The starting design is an 81-residue helical minibinder, modelled against a cupin domain from Actinomycetota.

Target sequence: MTEILDLSRTYLHLNESGAEQLPVDDQFWERVISGALPLPGWLVAVFEFPEADDGEQGDSEMHPLGDEVHLCLSGAMSAVLEYDTGTKVIDFAAGEACQVPRGTWHRLVARQPSRIVSFTFGTGTEHRAAG

Starting binder sequence: RRRLTYDDREIMAFLDALADRLERALRRGDDDDVDDLTPEEAEILAEIAKNAHELNYQNNRRLIRVLRLLHKLRERRRRRR

The predicted pose of the binder on its target:
Amino acid sequence: MTEILDLSRTYLHLNESGAEQLPVDDQFWERVISGALPLPGWLVAVFEFPEADDGEQGDSEMHPLGDEVHLCLSGAMSAVLEYDTGTKVIDFAAGEACQVPRGTWHRLVARQPSRIVSFTFGTGTEHRAAG
Amino acid sequence: RRRLTYDDREIMAFLDALADRLERALRRGDDDDVDDLTPEEAEILAEIAKNAHELNYQNNRRLIRVLRLLHKLRERRRRRR
């Protein structure tokens, strides 16, 4: 059956045989984190940046077992990549995508109101405060 | 219609403060009680988590970090039993 989805409210989990719909309206993240909802494949989601980031530091993430891709649907985005030797900033805008290799600490920053589609292979994801 | 009763800045301040406190508890190893949340903190966090789809990206990431920190603290307590 063909369906229309709002990917900001219902994520997709891509596995070998298709896509599973995952509503984001119960304790979704708690279930993912505890393992009650296993996600061995790719998670596809839309995220909003309703305003430019105002210079506050955001948290950084690292996906040890898979890459992450962010497609900018609208606006202007930056990926801040954090290495032992320093940071690198990669700008991307509507129609462009940023691929973050596995094992790379990073955060996403909006330079103006933006929307993205994220494709995350998130098994083993770690978080830390930026900076 | 937005179900969250807190604005983005209020959510940010709450999640940042909670994450800092939980992270300090993990580093010390002396505050490993499952009830690290006050009843008020638990109620607010539950409202935020139940309506995660309304969060902006940065607050979504803050929520995930808080939930991971809580999970680690709760797993540490479970292993010590």
């Amino acid at each position: 059956m063909t369906e229309i989805l709002d990917l900001s409210r219902t994520y997709l989990h891509l596995n070998e045989s298709g896509a599973e719909q995952l509503p984001v309206d119960d304790q979704f993240w708690e279930r993912v984190i505890s393992g009650a909802l296993p996600l061995p494949g790719w998670l596809v989601a839309v995220f909003e940046f309703p305003e430019a980031d105002d210079g506050e530091q955001g948290d950084s993430e690292m996906h040890p077992l898979g890459d992450e891709v962010h497609l900018c649907l609208s606006g202007a985005m930056s990926a801040v990549l954090e290495y032992d030797t320093g940071t690198k900033v990669i700008d991307f805008a509507a129609g462009e995508a940023c691929q973050v290799p596995r094992g790379t600490w990073h955060r996403l920053v909006a330079r103006q109101p933006s929307r993205i589609v994220s494709f995350t292979f998130g098994t083993g994801t770690e978080h830390r405060a930026a900076g | 219609r937005r179900r969250l009763t807190y604005d983005d800045r209020e959510i940010m301040a709450f999640l940042d403060a909670l994450a800092d406190r939980l992270e300090r508890a993990l580093r010390r190893g002396d505050d490993d009680d499952v009830d690290d949340l006050t009843p008020e903190e638990a109620e607010i966090l539950a409202e935020i988590a139940k309506n995660a789809h309304e969060l902006n990206y940065q607050n979504n990431r803050r929520l995930i970090r808080v939930l991971r920190l809580l999970h680690k603290l709760r797993e540490r307590r479970r292993r010590r039993r």

The binder rests mainly on its third helix. At one end, its Tyr57 lies against target Phe47, Phe49 and Leu108. In the middle, binder Arg61 and Arg65 form salt bridges with target Glu61 and Asp59. Farther along, binder Ile64, Leu67, Arg68 and His71 cover a surface that includes target Trp29, Ile33 and His127. From the second helix, binder His53 hydrogen-bonds to target Arg9. All structures and outcomes here are computed, and none has been tested by experiment.

Trial 1 puts glutamine in place of Arg81, the binder's last residue, which has no lasting contact with the target. The variant ranks higher than the starting design and becomes the current lead. The glutamine makes no steady contact either, and binder Leu67 slips off target Trp29, so the contacts do not explain the gain.

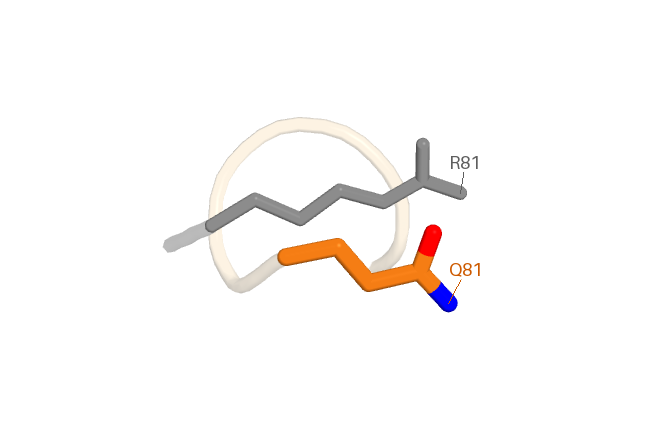
Glutamine (orange) in place of binder Arg81 (gray), with no target residue, blue in close-ups, near enough to be drawn. Only one of the repeated predictions is pictured each time, with dashes for its possible hydrogen bonds; a bond that most other predictions lack is treated as absent in the text.

Trial 2 puts serine in place of Ala52, a second-helix residue that only grazes target Val24. It comes out ahead in the prediction, and the serine is carried forward. Ser52 brushes target Val24 and Trp29, while binder His53 settles against Val24, binder Leu67 returns to Trp29, and binder Arg1 approaches the like-charged target Arg9. A small adjustment in how the helices sit may account for the benefit.

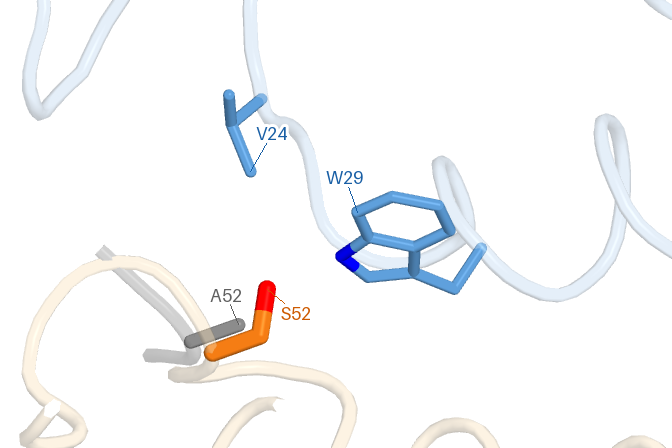
Serine in place of binder Ala52, beside target Val24 and Trp29.

Trial 3 combines glutamine in place of Asp8 with glutamate in place of both Arg61 and Arg65. Asp8 just reaches target Pro50, the arginines pair with target Glu61 and Asp59, and Arg65 also leans on target His127. The variant ranks far lower than the current lead, and no reliable bound arrangement emerges. Acidic side chains would face an acidic patch, making repulsion a likely cause, although the mutations are not tested separately.

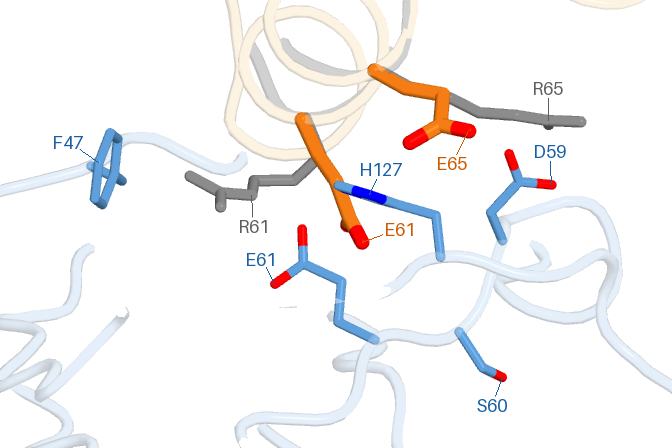
Glutamate in place of binder Arg61 and Arg65, overlaid on the earlier pose near target Asp59, Glu61 and His127.

In trial 4, the binder has alanine in place of Asn60, which rests on target Phe47. This is predicted to weaken binding greatly. Alanine still touches Phe47, but the binder shifts and its Gln58 loses a hydrogen bond to target Asp53. The asparagine may help position the start of the third helix, a role its direct contact would not reveal.

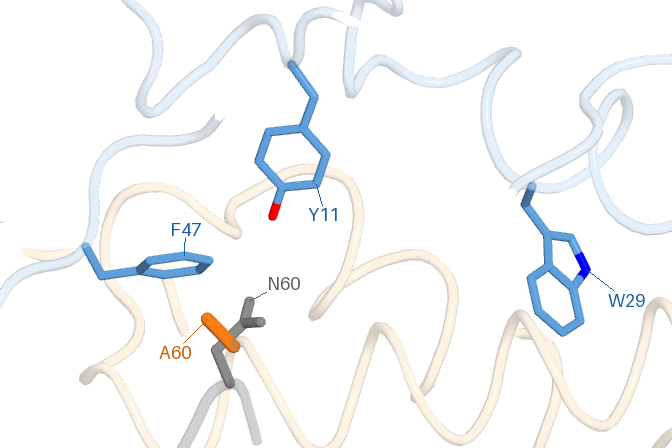
Alanine in place of binder Asn60, with target Tyr11, Trp29 and Phe47.

Trial 5 introduces asparagine in place of Ala49, tyrosine in place of Arg61 and leucine in place of Ile64. The old residues respectively skim target Asp26, pair with target Glu61 and press against target Trp29. The combination comes out far behind in the prediction. Asn49 hydrogen-bonds to the backbone of Asp26, Tyr61 hydrogen-bonds to Glu61, and Leu64 still meets Trp29. However, the binder moves and its Tyr57 loses a contact the current lead makes with target Ile116. The new hydrogen bonds apparently cannot offset the altered fit.

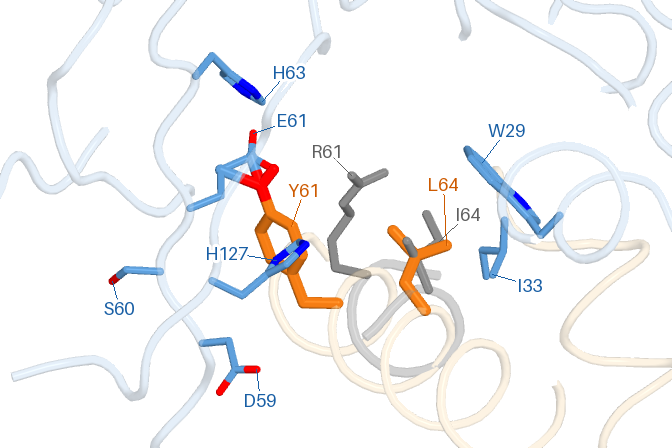
Tyrosine in place of binder Arg61 and leucine in place of Ile64, near target Trp29, Glu61 and His127.

Trial 6 tests histidine in place of Asn56, a loop residue lying against target Pro50 just before the third helix. The design ranks lower. Histidine keeps the proline contact, but the neighboring binder Tyr57 no longer reaches target Ile116. Perhaps the bulkier ring disturbs the turn that positions the tyrosine.

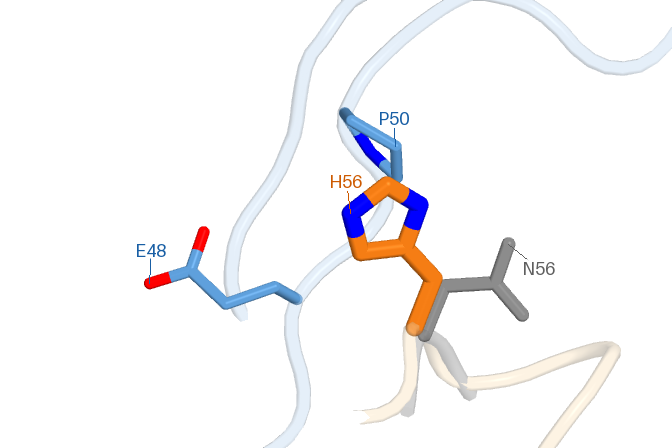
Histidine in place of binder Asn56, beside target Glu48 and Pro50.

Trial 7 uses asparagine in place of Gln58, methionine in place of Asn60 and lysine in place of Arg68. Gln58 hydrogen-bonds to target Asp53 and the backbone of target Leu108, Asn60 touches target Phe47, and Arg68 lies across target Ile33 and His127. Together the mutations are predicted to weaken binding. The shorter Asn58 holds Asp53 but loses Leu108, Met60 meets target Trp29 instead of Phe47, and Lys68 keeps its neighbors while hydrogen-bonding to His127. The losses near the start of the helix plausibly outweigh that gain.

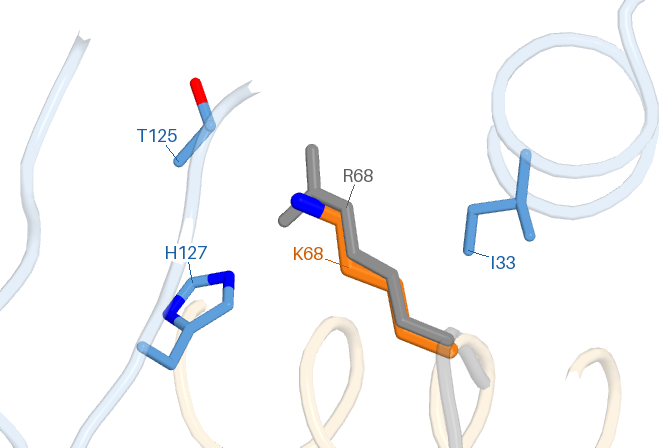
Lysine in place of binder Arg68, with target Ile33, Thr125 and His127.

Trial 8 puts serine in place of Arg61, the salt-bridge partner of target Glu61. The variant comes out behind in the prediction. Serine hydrogen-bonds to the glutamate, but it lacks both the charge and the long hydrocarbon stem of arginine. Either loss could matter, and this comparison alone cannot distinguish them.

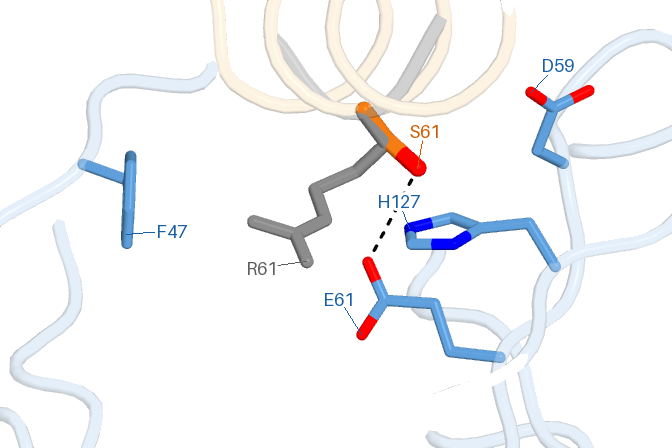
Serine in place of binder Arg61, near target Phe47, Asp59, Glu61 and His127.

Trial 9 brings tyrosine in place of Arg1, glycine in place of Ala49 and methionine in place of Ile64. Arg1 lies against target Arg9, Ala49 grazes target Asp26, and Ile64 contacts target Trp29. The result ranks much lower. Tyr1 has no stable partner, Gly49 makes only glancing contact, and Met64 stays on Trp29. Elsewhere, binder Tyr57 loses target Ile116 and binder Gln58 loses its bond to target Leu108. Glycine may loosen the second helix, though its effect is not isolated.

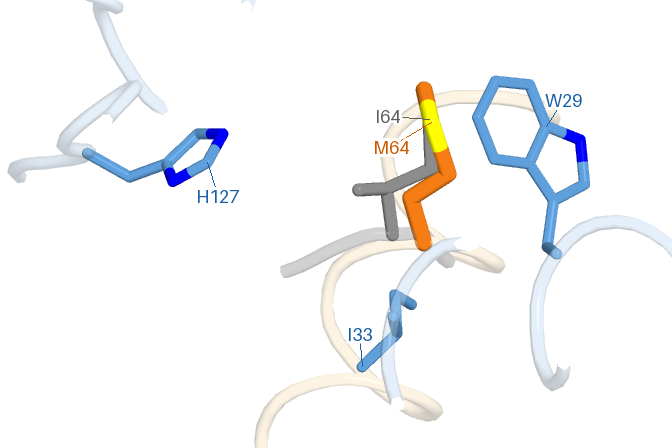
Methionine in place of binder Ile64, with target Trp29, Ile33 and His127.

In trial 10, the mutations are glutamate in place of Arg61, valine in place of Ile64 and methionine in place of Leu67. Arg61 pairs with target Glu61, both hydrophobic residues touch target Trp29, and Leu67 also meets target Ile33. Predicted binding weakens sharply, and the binder finds no dependable placement. As in trial 3, a glutamate facing target Glu61 is a reasonable suspect, but the other mutations may contribute.

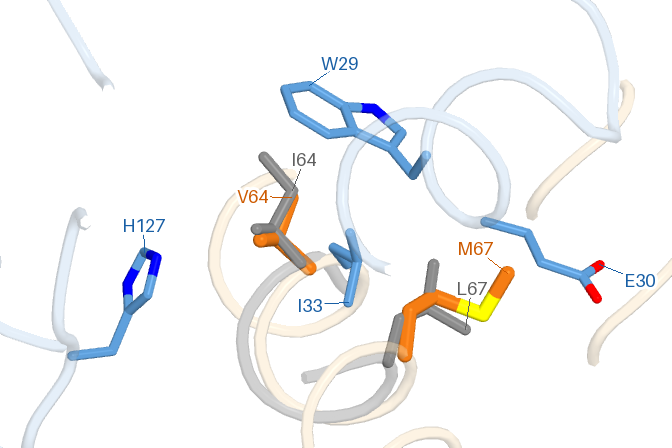
Methionine in place of binder Leu67 and valine in place of Ile64, near target Trp29, Ile33 and His127.

Trial 11 has leucine in place of Arg1, phenylalanine in place of Tyr57 and alanine in place of Ile64. Arg1 adjoins target Arg9 and Ile64 adjoins target Trp29. Tyr57 nestles among target Phe47, Phe49, Leu108 and Ile116, its backbone hydrogen-bonded to that of target Glu48. This variant falls far behind in the prediction, with no trustworthy model of the complex. Alanine removes hydrophobic bulk and phenylalanine removes a hydroxyl, and either might be costly.

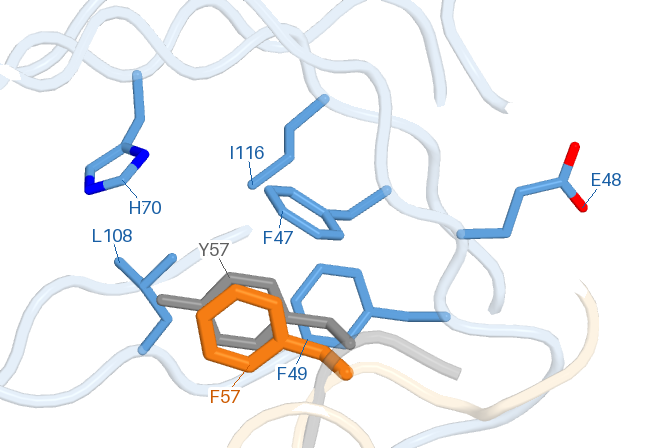
Phenylalanine in place of binder Tyr57, among target Phe47, Phe49, His70, Leu108 and Ile116.

Trial 12 puts glutamate in place of His53, lysine in place of Gln58 and isoleucine in place of Arg61. His53 contacts target Arg9 and Val24, Gln58 bonds to target Asp53 and Leu108, and Arg61 pairs with target Glu61. The design ranks far lower. Lys58 forms salt bridges with target Asp53, Asp54 and Glu56, and Ile61 rests against target Asp59 and Glu61. Yet binder Glu53 holds on to nothing, and binder Tyr57 loses both its backbone bond and its contact with target Ile116. Salt bridges to a loop seem a poor exchange for those interactions.

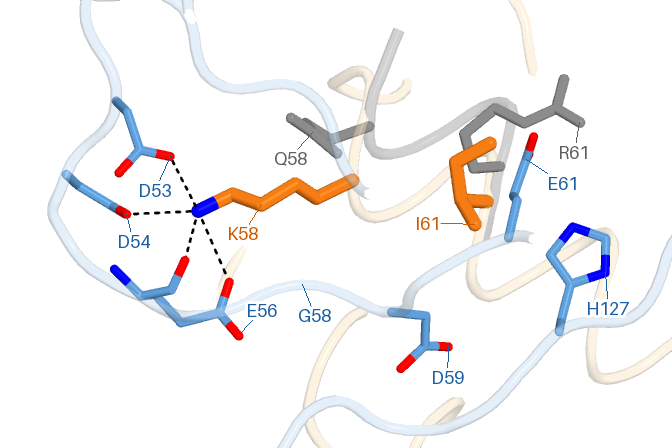
Lysine in place of binder Gln58 and isoleucine in place of Arg61, near target Asp53, Asp54, Glu56, Asp59 and Glu61.

Trial 13 tests asparagine in place of Tyr57, whose ring occupies the pocket formed by target Phe47, Phe49, Leu108 and Ile116. The mutation is predicted to weaken binding severely, leaving no credible bound position. Because nothing else is changed, the loss can be assigned to this site. A short polar amide probably cannot supply the broad nonpolar surface that the pocket favors.

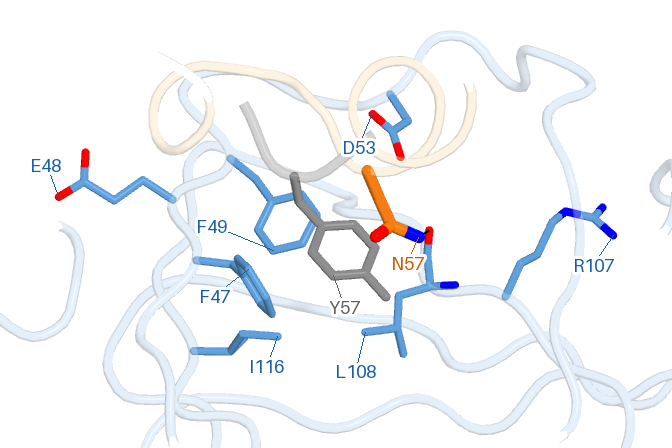
Asparagine in place of binder Tyr57, with target Phe47, Phe49, Leu108 and Ile116.

Trial 14 combines tyrosine in place of Lys50, arginine in place of Tyr57 and lysine in place of Arg62. Lys50 rests on target Asp26, Tyr57 fills the hydrophobic pocket, and Arg62 skims target Gln57 and Gly58. In the prediction, the variant comes out far behind. Tyr50 stays on Asp26, and Lys62 gains a salt bridge to target Asp59. Arg57 keeps the backbone bond and both phenylalanine contacts, but pairs with target Glu61 and gives up target Leu108 and Ile116. An incompletely filled pocket is a likely cost.

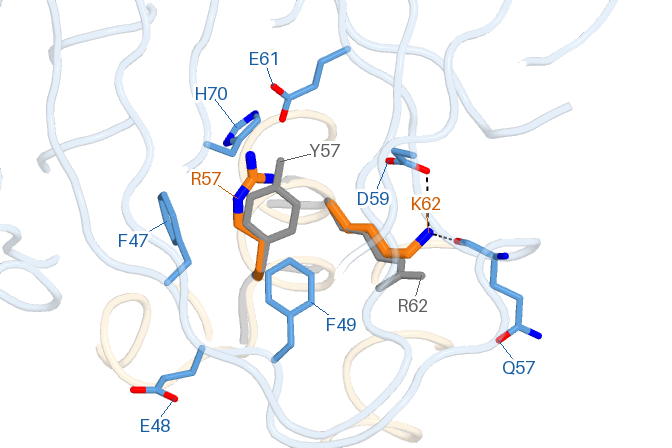
Arginine in place of binder Tyr57 and lysine in place of Arg62, near target Phe47, Phe49, Gln57, Asp59 and Glu61.

Trial 15 puts leucine in place of Arg61, which forms the salt bridge to target Glu61. The variant ranks about level with the current lead and is not adopted. Leucine lies against the glutamate without any charge pairing. Since serine ranks lower here and leucine does not, enough side chain to cover this surface may matter more than positive charge itself.

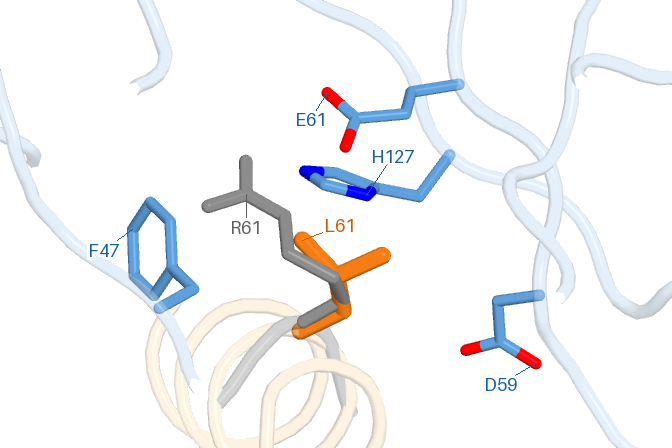
Leucine in place of binder Arg61, with target Phe47, Asp59, Glu61 and His127.

In trial 16, the binder carries tryptophan in place of Tyr57, the pocket residue whose backbone bonds to target Glu48. It ranks much lower. Tryptophan touches target Phe47, Phe49, Leu108 and Glu61, but misses target Ile116 and loses the backbone bond, while binder Asn56 leaves target Pro50. The larger ring seems to displace the local backbone, suggesting that aromatic character is insufficient without a matching shape.

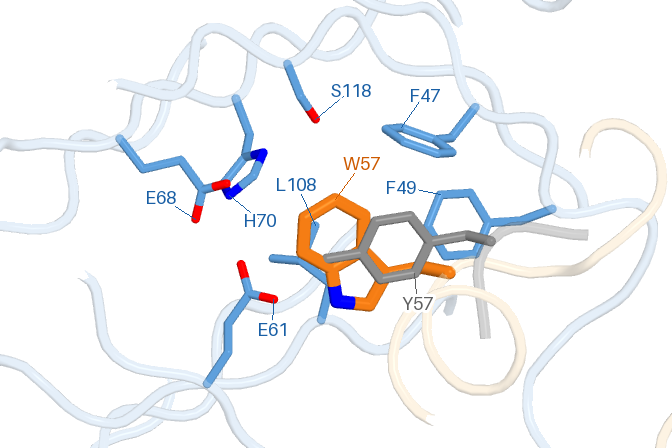
Tryptophan in place of binder Tyr57, among target Phe47, Phe49, Glu61, His70 and Leu108.

Trial 17 introduces serine in place of Asp7, histidine in place of Gln58 and valine in place of Ile64. Asp7 has no persistent target contact, Gln58 bonds to target Asp53 and Leu108, and Ile64 sits on target Trp29. The combination is predicted to strengthen binding, and all three mutations enter the current lead. His58 gives up the Leu108 bond but keeps the one to Asp53 and lies against target Phe49 and Gly58. Val64 touches target Trp29 and His127, while Ser7 remains unengaged. A ring that adds packing while retaining a hydrogen bond is an attractive explanation, but no mutation can be credited alone.

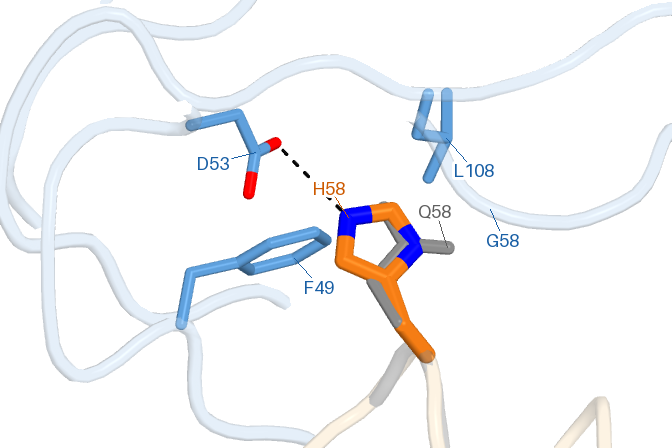
Histidine in place of binder Gln58, with target Phe49, Asp53, Gly58 and Leu108.

Trial 18 uses arginine in place of Lys50 and proline in place of both Arg65 and Leu67. Lys50 touches target Asp26, Arg65 pairs with target Asp59 and lies along target His127 and Ala129, and Leu67 meets target Ile33. The design ranks far lower, and its position on the target becomes uncertain. Proline lacks the backbone amide hydrogen used in helical hydrogen bonds, so these mutations probably distort the main binding helix as well as removing its side-chain contacts.

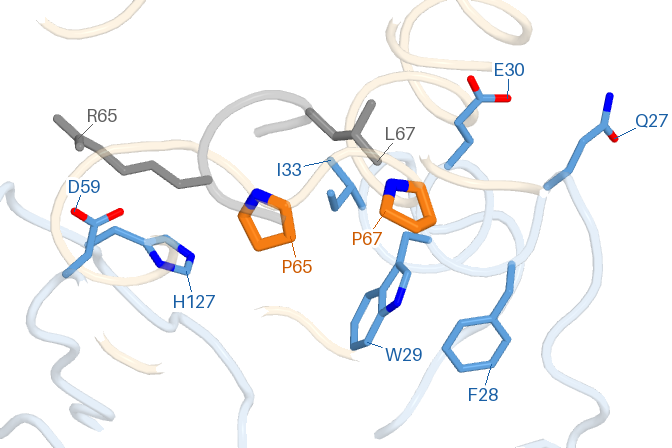
Proline in place of binder Arg65 and Leu67, overlaid on the earlier pose near target Trp29, Ile33, Asp59 and His127.

Trial 19 puts proline in place of Thr5, a loop residue with no regular target partner. Predicted binding is essentially unchanged, and the current lead is retained. The proline also stays out of the interface, and is presumably tolerated because this loop has no helix to interrupt.

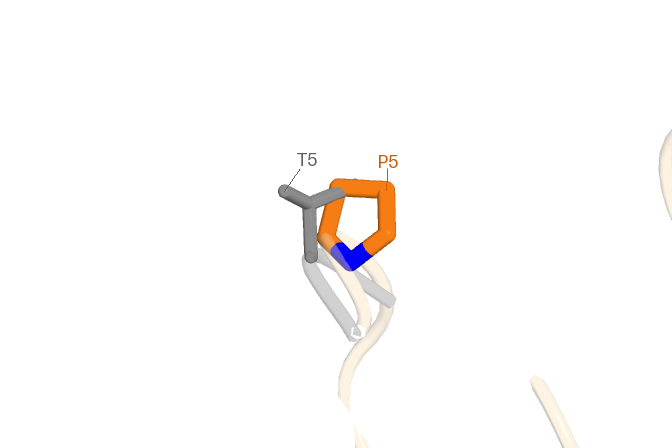
Proline in place of binder Thr5, with no target residue close enough to be drawn.

The best design overall comes from trial 17 and ranks far higher than the start, with a confidently predicted interface. It carries serine in place of Asp7, serine in place of Ala52, histidine in place of Gln58, valine in place of Ile64 and glutamine in place of Arg81.

Final binder sequence: RRRLTYSDREIMAFLDALADRLERALRRGDDDDVDDLTPEEAEILAEIAKNSHELNYHNNRRLVRVLRLLHKLRERRRRRQ

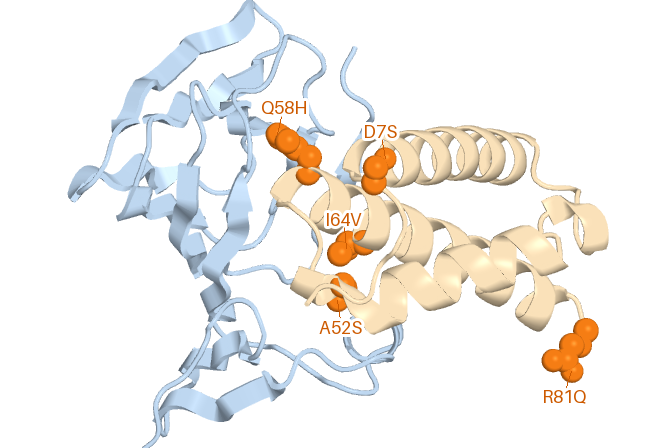
The whole final complex, with the target pale blue, the binder pale orange and the side chains that differ from the start as orange spheres.

The predictions favor an unbroken third helix anchored by binder Tyr57, with its ring among target Phe47, Phe49, Leu108 and Ile116 and its backbone bonded to target Glu48. Around that anchor, they favor asparagine at binder positions 56 and 60. Position 58 suits a hydrogen-bond partner for target Asp53, with histidine present in the best combination. On the second helix, serine is preferred to alanine at 52, and binder His53 maintains contact with target Arg9 and Val24.

Opposite the acidic target Asp59 and Glu61, the favored design keeps arginine at binder positions 65 and 61, although leucine serves about as well at 61. Binder Val64 and Leu67 provide aliphatic contact with target Trp29 and Ile33, and binder Arg68 and His71 extend the covered surface. The predictions argue directly against asparagine or tryptophan at binder position 57, histidine at 56, alanine at 60 and serine at 61. From combined mutations, and so less certainly, they also argue against acidic residues at 61 and 65, proline within the binding helix, and new salt bridges gained at the expense of the tyrosine's fit in its pocket.